The target is a Rieske domain-containing protein from Deinococcus, possibly just one domain of the full chain. The site in question spans short stretches of strand and the loops beside them, mixing hydrophobic side chains with charged groups and exposed backbone.

Target sequence: MNETSDDRRRLLGSIALGTAAVLLPSRADAQSSVSPAVKIVPLSRLNKEFSLAEFMFDGSAALLVRLSAPPPDRARALEVKVGGNSVFLTAFTRVCTHLGCTPALPDARTHQMVCPCHGSTYSADGTVVKGPAQRSLSLISLEVRGSDVYAVAAAPSS

The starting design, a helical minibinder of 63 residues: MTPAERLRRQLRRVRGHPAIYRQLLGEHRRFLAAVEAGDDDAAEINAQIFFFSARNFRRAIAQ

Modelled complex:
């Protein structure tokens, strides 16, 4: 006998609409804002300052960045011990807080993310540093599970 | 439609916007690099990011 009951519960939580629309809790599933956790990369793939991983989370482009120092806003990063040293992981959506364009990846020299639409600029931790955007890129919560980095929740919009 | 035809279509839609055009080319190059490395998961992610970016850019320039 196939033991897939646990998988069906998880799938039902992620499915917006089932095959029967009327009296099922599928409408309650449509009200859920919690996205499934996403494995991004093994921690070992982030082996130096400004190592990057691109991923999709909750239908949006997102970016994970490794930093060697805490960002000015420490809430933007998860501290992780690697071989006795602290590294800092930050993740955020790549949705410009001005009008929703996709900011470029961090420049290799300046580590700034420039949005090509109107020039809004963000640091490598997603902090806004130049308008017209006035807010930092929305955070994505991270967990390290074993040797892997997971995205587990998006910050509430607005 | 082939991947190259989809790329050309998206690039035509932003041809008056050099910074956007350059960024979409960069995103496509990262997709191709993932394919050449045999990294199917990264290739899928970069393809999704390309079309996500292209849609958002088109919406922004059309306002």
């Amino acid at each position: 006998m196939n033991e897939t009951s646990d998988d069906r519960r998880r799938l039902l939580g992620s499915i917006a609409l089932g095959t029967a629309a009327v009296l099922l809790p599928s409408r309650a599933d449509a009200q859920s804002s919690v996205s499934p956790a996403v494995k991004i990369v093994p921690l070992s793939r982030l082996n130096k300052e400004f190592s990057l991983a691109e991923f999709m989370f909750d239908g949006s482009a997102a970016l994970l960045v490794r930093l060697s120092a805490p960002p000015p806003d420490r809430a933007r990063a998860l501290e992780v011990k690697v071989g006795g040293n602290s590294v800092f992981l930050t993740a955020f959506t790549r949705v410009c807080t001005h009008l929703g364009c996709t900011p470029a990846l961090p420049d290799a020299r300046t580590h700034q993310m420039v949005c090509p639409c109107h020039g809004s600029t963000y640091s490598a931790d997603g902090t806004v540093v130049k308008g017209p955007a006035q807010r930092s890129l929305s955070l994505i919560s991270l967990e390290v599970r074993g040797s892997d980095v997971y995205a587990v929740a998006a910050a509430p919009s607005s | 439609m082939t991947p190259a035809e989809r790329l050309r279509r998206q690039l035509r839609r932003v041809r008056g916007h050099p910074a956007i055009y350059r960024q979409l080319l960069g995103e496509h190059r990262r997709f191709l690099a993932a394919v050449e490395a045999g990294d199917d998961d990264a290739a899928e992610i970069n393809a999704q990011i390309f079309f996500f970016s292209a849609r958002n850019f088109r919406r922004a320039i059309a306002q």

The binder's second helix lies against target Ala104 and Pro116 and reaches Glu54 and Arg94, while its third runs from target Phe55 and Met56 across to Thr102 and Cys117. All structures and outcomes here are computed, not measured, with each mutation's effect inferred from a predicted interface. Mutations are always in the binder, and each step builds on the current lead, initially the starting design.

The first step puts alanine in place of Gly26, arginine in place of Ala33, lysine in place of Asn46 and histidine in place of Ser53. Of these, Asn46 grazes target Glu54 and Ser53 hydrogen-bonds to target Thr102. Predicted affinity decreases. Lys46 forms a salt bridge with Glu54, and His53 bonds to target Arg94 as well as Thr102, so the contacts do not explain the loss; histidine may be too bulky here.

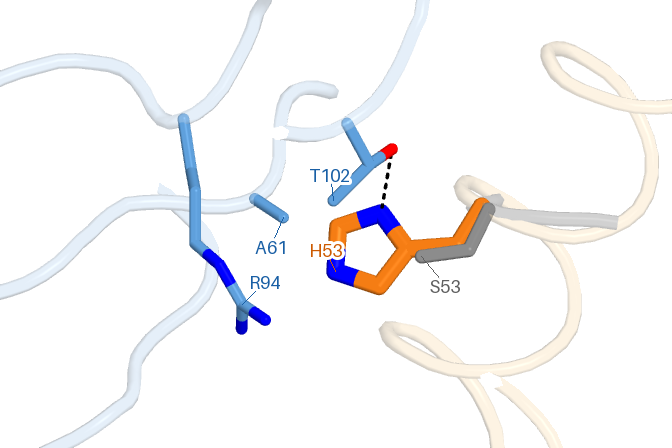
Histidine (orange) in place of Ser53 (gray), with target Ala61, Arg94 and Thr102 in blue. Each close-up shows one of several predicted models, with close polar atoms joined by dashes; some don't hold up in repeat predictions, and the text doesn't count them.

Next come tyrosine in place of Asn46, beside target Glu54, and threonine in place of Ser53, the partner of target Thr102. The modelled interface is essentially unchanged, and the starting design stays. Tyr46 rests against Glu54, and Thr53 keeps the hydrogen bond, suggesting that another small hydroxyl side chain can do serine's job.

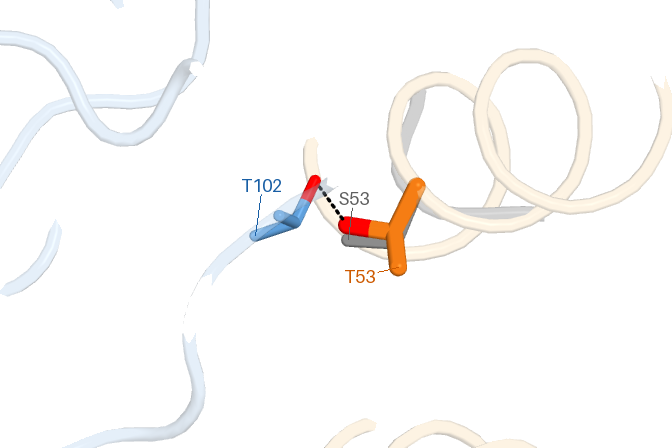
Threonine in place of Ser53 beside target Thr102, with the old binder laid onto the new pose.

Step three tries arginine in place of Glu36, which has no steady target contact, and histidine in place of Asn46, at the edge of target Glu54. The design is predicted to bind more tightly and becomes the current lead. His46 packs against Glu54, while binder Ile49 gains target Phe55 and binder Gln23 bonds to the backbone of target Pro103. Histidine may help seat the helix, but tyrosine also packed there without a gain, and Arg36 could contribute.

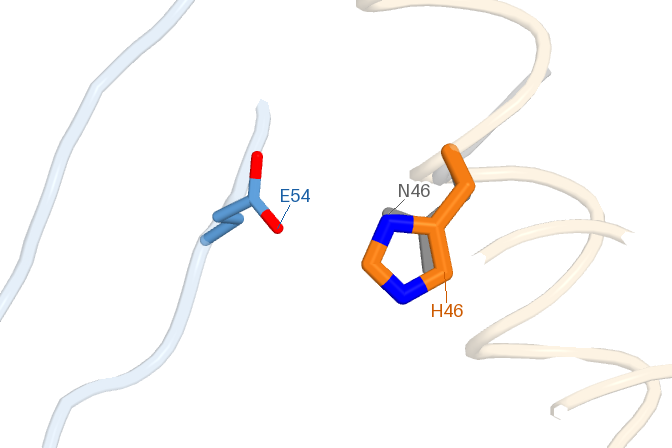
Histidine in place of Asn46 beside target Glu54, with the old binder laid onto the new pose.

Step four puts tyrosine in place of Pro3, off the interface, and phenylalanine in place of Gln23, which hydrogen-bonds to the target backbone from Thr102 to Ala104. The modelled interface deteriorates. In a shifted pose, Phe23 lies against target Arg94, Thr102, Ala104 and Pro116. Its ring cannot replace the amide's hydrogen bonds, which is the likely cost.

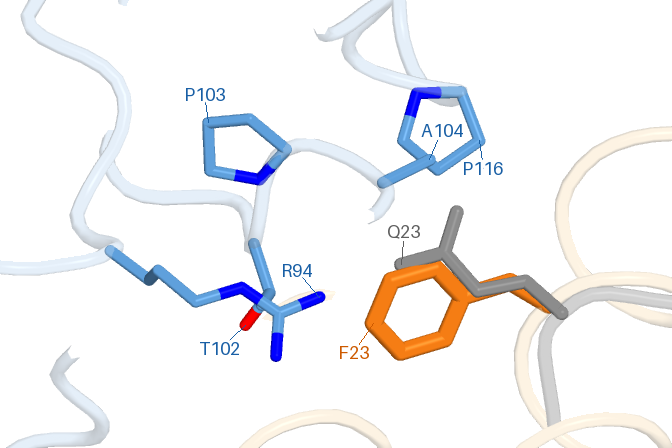
Phenylalanine in place of Gln23, among target Arg94, Thr102, Pro103, Ala104 and Pro116.

Isoleucine then goes in place of both Pro3 and Arg6, first-helix residues with no steady hold on the target. Predicted affinity stays about level, and neither mutation is kept. The isoleucines also find no partner, which probably explains the indifference.

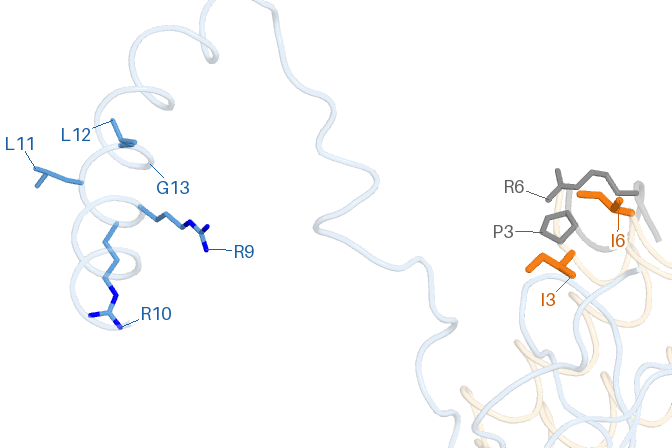
Isoleucine in place of Arg6 and Pro3, with target Arg9 through Gly13.

Step six brings threonine in place of Pro3, serine in place of His28, glutamate in place of Ala42 and threonine in place of Ile45. Only Ile45 has a steady partner, target Phe55. The modelled interface improves, and all four mutations pass into the current lead. The pose shifts, with Thr45 still against Phe55 and Glu42 just reaching target Arg45. Charge attraction or better seating might be responsible, but no single mutation can take the credit.

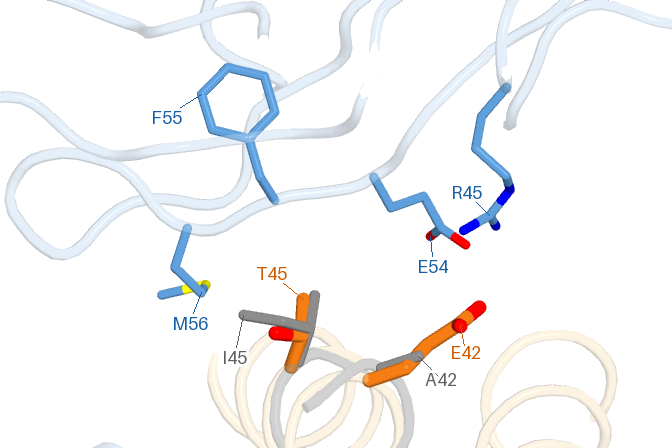
Threonine in place of Ile45 and glutamate in place of Ala42, near target Arg45, Glu54, Phe55 and Met56.

Step seven puts aspartate in place of Glu44, lysine in place of Ile49, tyrosine in place of Phe52 and methionine in place of Phe57. Glu44 is free, but Ile49 covers target Glu54 to Met56 and Ala61; Phe52 meets target Ser60, Ala61 and Val95; and Phe57 meets target Cys101, Thr102, Pro116 and Cys117. Predicted affinity decreases sharply. No reliable pose emerges, plausibly because three hydrophobic contacts change together and one acquires a charge.

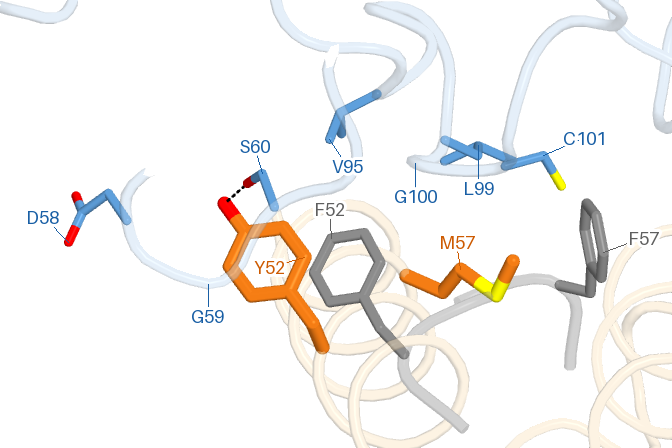
Tyrosine in place of Phe52 and methionine in place of Phe57, with target Ser60, Val95, Leu99 and Cys101.

The next set is asparagine in place of Phe31, tyrosine in place of Thr45, asparagine in place of Gln48 and glutamine in place of Ser53. The latter three touch target Phe55, Met56 and Thr102, respectively. This is expected to hurt badly. Tyr45 moves to target Glu54, Asn48 loses Met56, and Gln53 touches Thr102 without a hydrogen bond. Losing Phe31 might also loosen the binder's own fold.

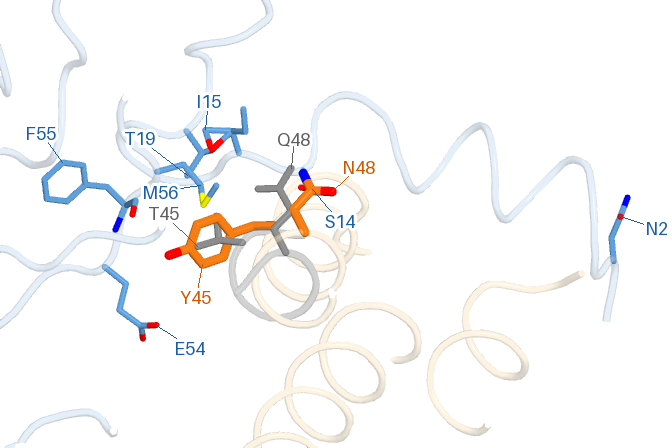
Tyrosine in place of Thr45 and asparagine in place of Gln48, with target residues including Glu54, Phe55 and Met56.

Step nine has alanine in place of Arg30, which forms a salt bridge with target Glu54, and lysine in place of Glu42, which brushes target Arg45. Predicted binding is much the same, so the current lead stands. Neither new residue engages the target, but binder Glu27 pairs with target Arg94 as the pose shifts. One salt bridge may be compensating for the other.

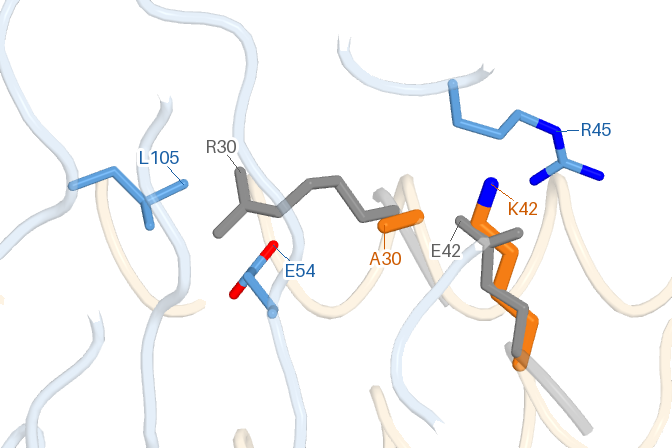
Alanine in place of Arg30 and lysine in place of Glu42, with target Arg45, Glu54 and Leu105.

Step ten places methionine in place of Ile49, on the target's Glu54 to Met56 strand, and leucine in place of Phe52, on target Ser60, Ala61 and Val95. The variant is predicted to bind far more weakly. Met49 keeps the same partners, but Leu52 touches only Met56, and binder Thr45 slips off target Phe55. Side-chain shape seems to matter beyond hydrophobicity, although the two effects cannot be separated.

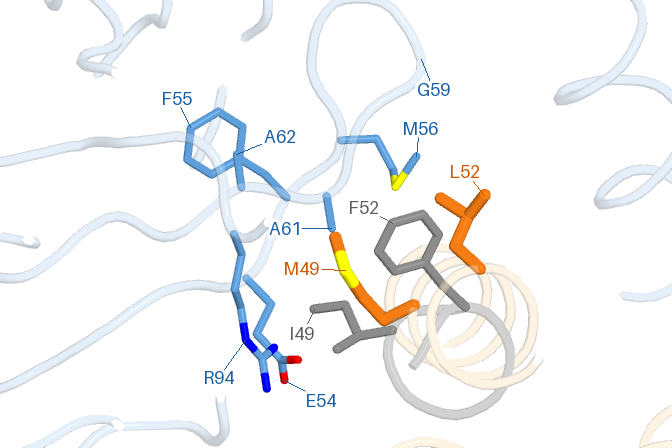
Methionine in place of Ile49 and leucine in place of Phe52, near target Glu54, Phe55, Met56 and Ala61.

Then come tyrosine in place of Ile20, tryptophan in place of Gln23, glycine in place of Phe52 and tyrosine in place of Ile61. Ile20 touches target Pro116, Gln23 bonds to the target backbone, Phe52 covers the patch around target Val95, and Ile61 is unengaged. The modelled interface deteriorates severely. The binder cannot be placed with confidence; crowding, lost hydrogen bonds and a helix-weakening glycine are all possible causes.

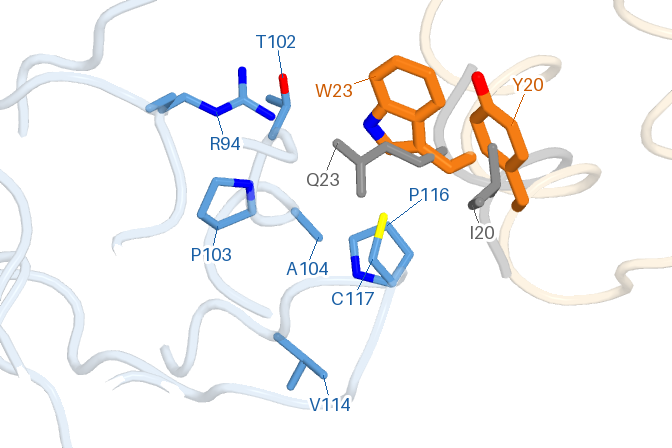
Tryptophan in place of Gln23 and tyrosine in place of Ile20, laid onto the earlier pose near target Thr102, Ala104 and Pro116.

Step twelve uses serine in place of Ile20, against target Pro116, and lysine in place of Glu27, near the like charge of target Glu54. Predicted affinity decreases steeply. Ser20 loses the proline, and Lys27 now sits near target Arg94. The pair probably gives up hydrophobic packing while merely exchanging one repulsion for another.

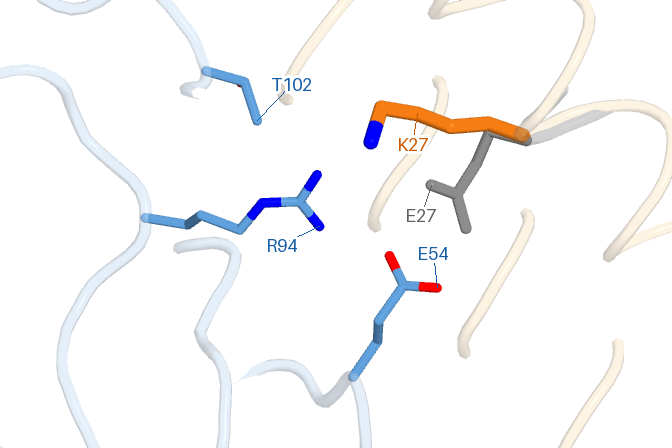
Lysine in place of Glu27 near target Glu54, Arg94 and Thr102, with the old binder laid onto the new pose.

Aspartate next goes in place of both Ala37, which has no target partner, and Glu42, which skims target Arg45. The modelled interface holds steady, and the mutations are not carried forward. Neither aspartate makes a lasting contact, again suggesting that the touch on Arg45 matters little.

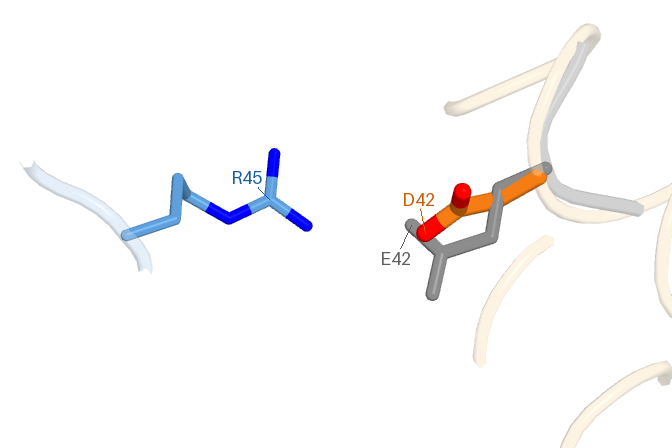
Aspartate in place of Glu42, with target Arg45.

Step fourteen combines lysine in place of Ile49, packed around target Met56 and Ala61, with isoleucine in place of Ser53, bonded to target Thr102. The pair is expected to hurt greatly. There is no trustworthy pose to inspect, but burying a charge and removing a hydrogen-bonding hydroxyl could each be costly.

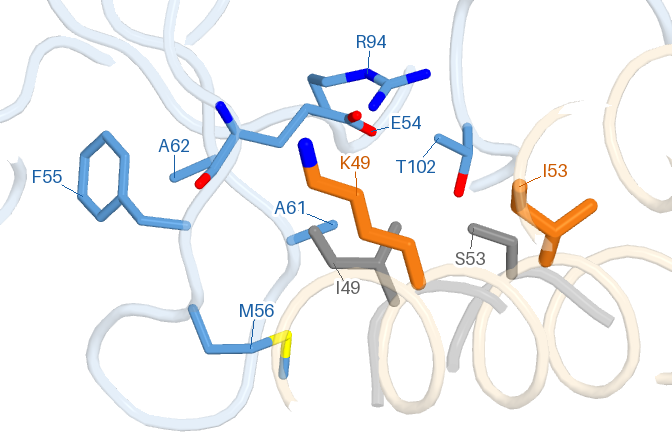
Lysine in place of Ile49 and isoleucine in place of Ser53, laid onto the earlier pose near target Met56, Ala61 and Thr102.

Step fifteen introduces glutamine in place of Ala19, alanine in place of Glu44, isoleucine in place of Phe52 and serine in place of Gln63. Ala19 touches target Pro116, Glu44 is free, Phe52 covers target Ser60, Ala61 and Val95, and Gln63 grazes target Leu99. The design is predicted to bind more weakly. Gln19 retains Pro116, but Ile52 reaches only target Met56. New contacts from binder Asn56 and Ile61 apparently fail to offset the lost packing.

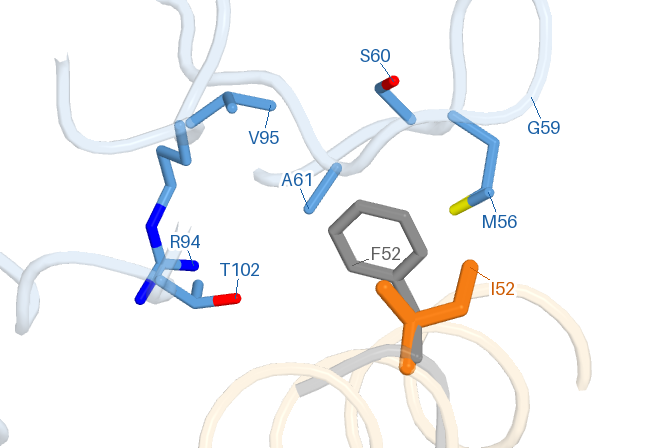
Isoleucine in place of Phe52, with target Met56, Ser60, Ala61 and Val95.

Step sixteen has phenylalanine in place of Glu27, leucine in place of both Ile49 and Phe57, and glutamine in place of Ser53. Glu27 lies near target Glu54, Ile49 on the same strand, Ser53 on target Thr102, and Phe57 against target Cys101, Thr102, Pro116 and Cys117. The modelled interface deteriorates markedly. Phe27 and Leu57 make only glancing contacts, and Leu49 misses target Phe55. Gln53 still hydrogen-bonds to Thr102, but its length may help displace the binder.

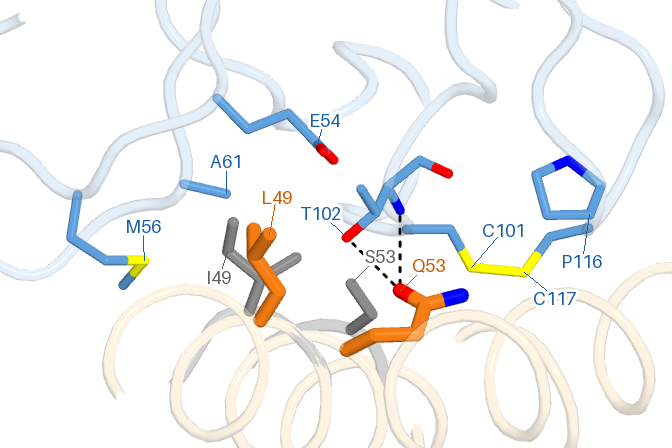
Leucine in place of Ile49 and glutamine in place of Ser53 near target Met56, Ala61 and Thr102, with the old binder laid onto the new pose.

Next are histidine in place of both Glu44 and Ala60, and leucine in place of both Phe52 and Ile61. Phe52 lies on target Ser60, Ala61 and Val95, Ala60 skims target Leu99, Cys101 and Cys117, and the others have no steady partner. Predicted affinity hardly moves, and the current lead is retained. Leu52 meets target Met56 and Ser60, while His60 packs against target Cys101, Cys117 and His118. That added packing may make up for the missing phenyl ring.

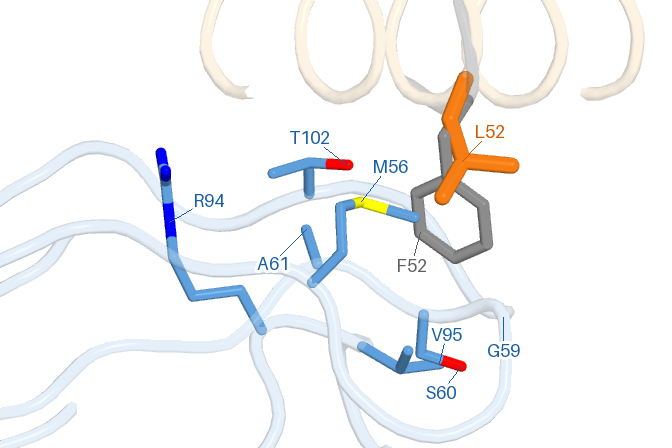
Leucine in place of Phe52, with target Met56, Ser60, Ala61 and Val95.

Step eighteen puts glutamine in place of Arg30, serine in place of Gln48, valine in place of Ile49 and glycine in place of Asn56. The first three hold the target's Glu54 to Met56 strand, and Asn56 brushes target Gly100 and Cys101. The variant is predicted to bind much more weakly. It docks differently, with Ser48 bonded to target His118 and Val49 on target Leu99, presumably because the shorter side chains no longer grip the strand.

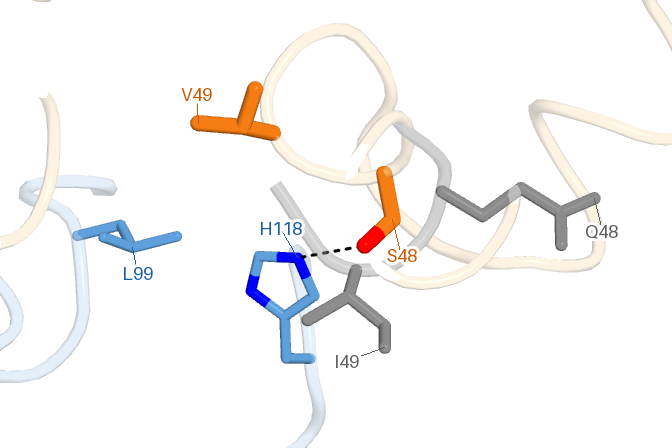
Valine in place of Ile49 and serine in place of Gln48, with target Leu99 and His118.

The best design is therefore the one from step six, carrying Thr3, Ser28, Arg36, Glu42, Thr45 and His46. Its interface is confidently modelled, and it is predicted to bind far more tightly than the start.

Final sequence: MTTAERLRRQLRRVRGHPAIYRQLLGESRRFLAAVRAGDDDEAETHAQIFFFSARNFRRAIAQ

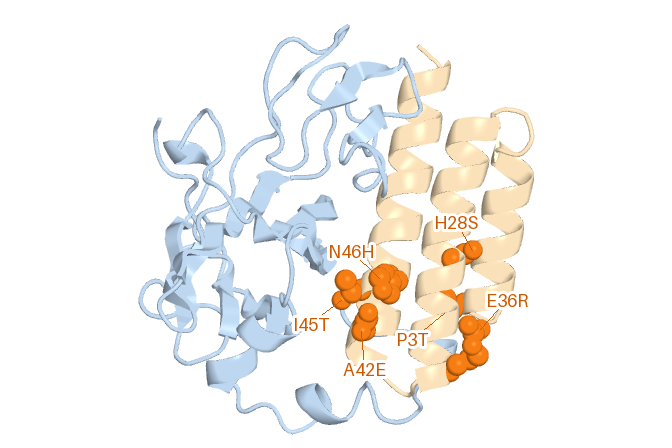
The whole final complex, with the target pale blue, the binder pale orange and side chains that differ from the start as orange spheres.

For this target, the predictions favor a well-fitted hydrophobic face on the binder's third helix. That means isoleucine at 49 against target Phe55, Met56 and Ala61, phenylalanine at 57 against target Cys101, Pro116 and Cys117, and phenylalanine at 52 over target Ala61 and Val95, although leucine there is tolerated in a variant that also has His60. Between them, position 53 suits a small hydroxyl, serine or threonine, for target Thr102. On the second helix, they favor glutamine at 23 to bond to the target backbone and a hydrophobic residue at 20 for target Pro116.

At the rim, binder Thr45, His46 and Gln48 meet target Phe55, Glu54 and Met56, and binder Asp40 forms an untested salt bridge with target Arg8. The charges at binder positions 30 and 42 appear negotiable. Since every step changes several residues, the warnings are inferences: the predictions disfavor charging or reshaping position 49, bulk at 53, aromatic rings at 23, and trimming the side chains at 20, 48 and 57.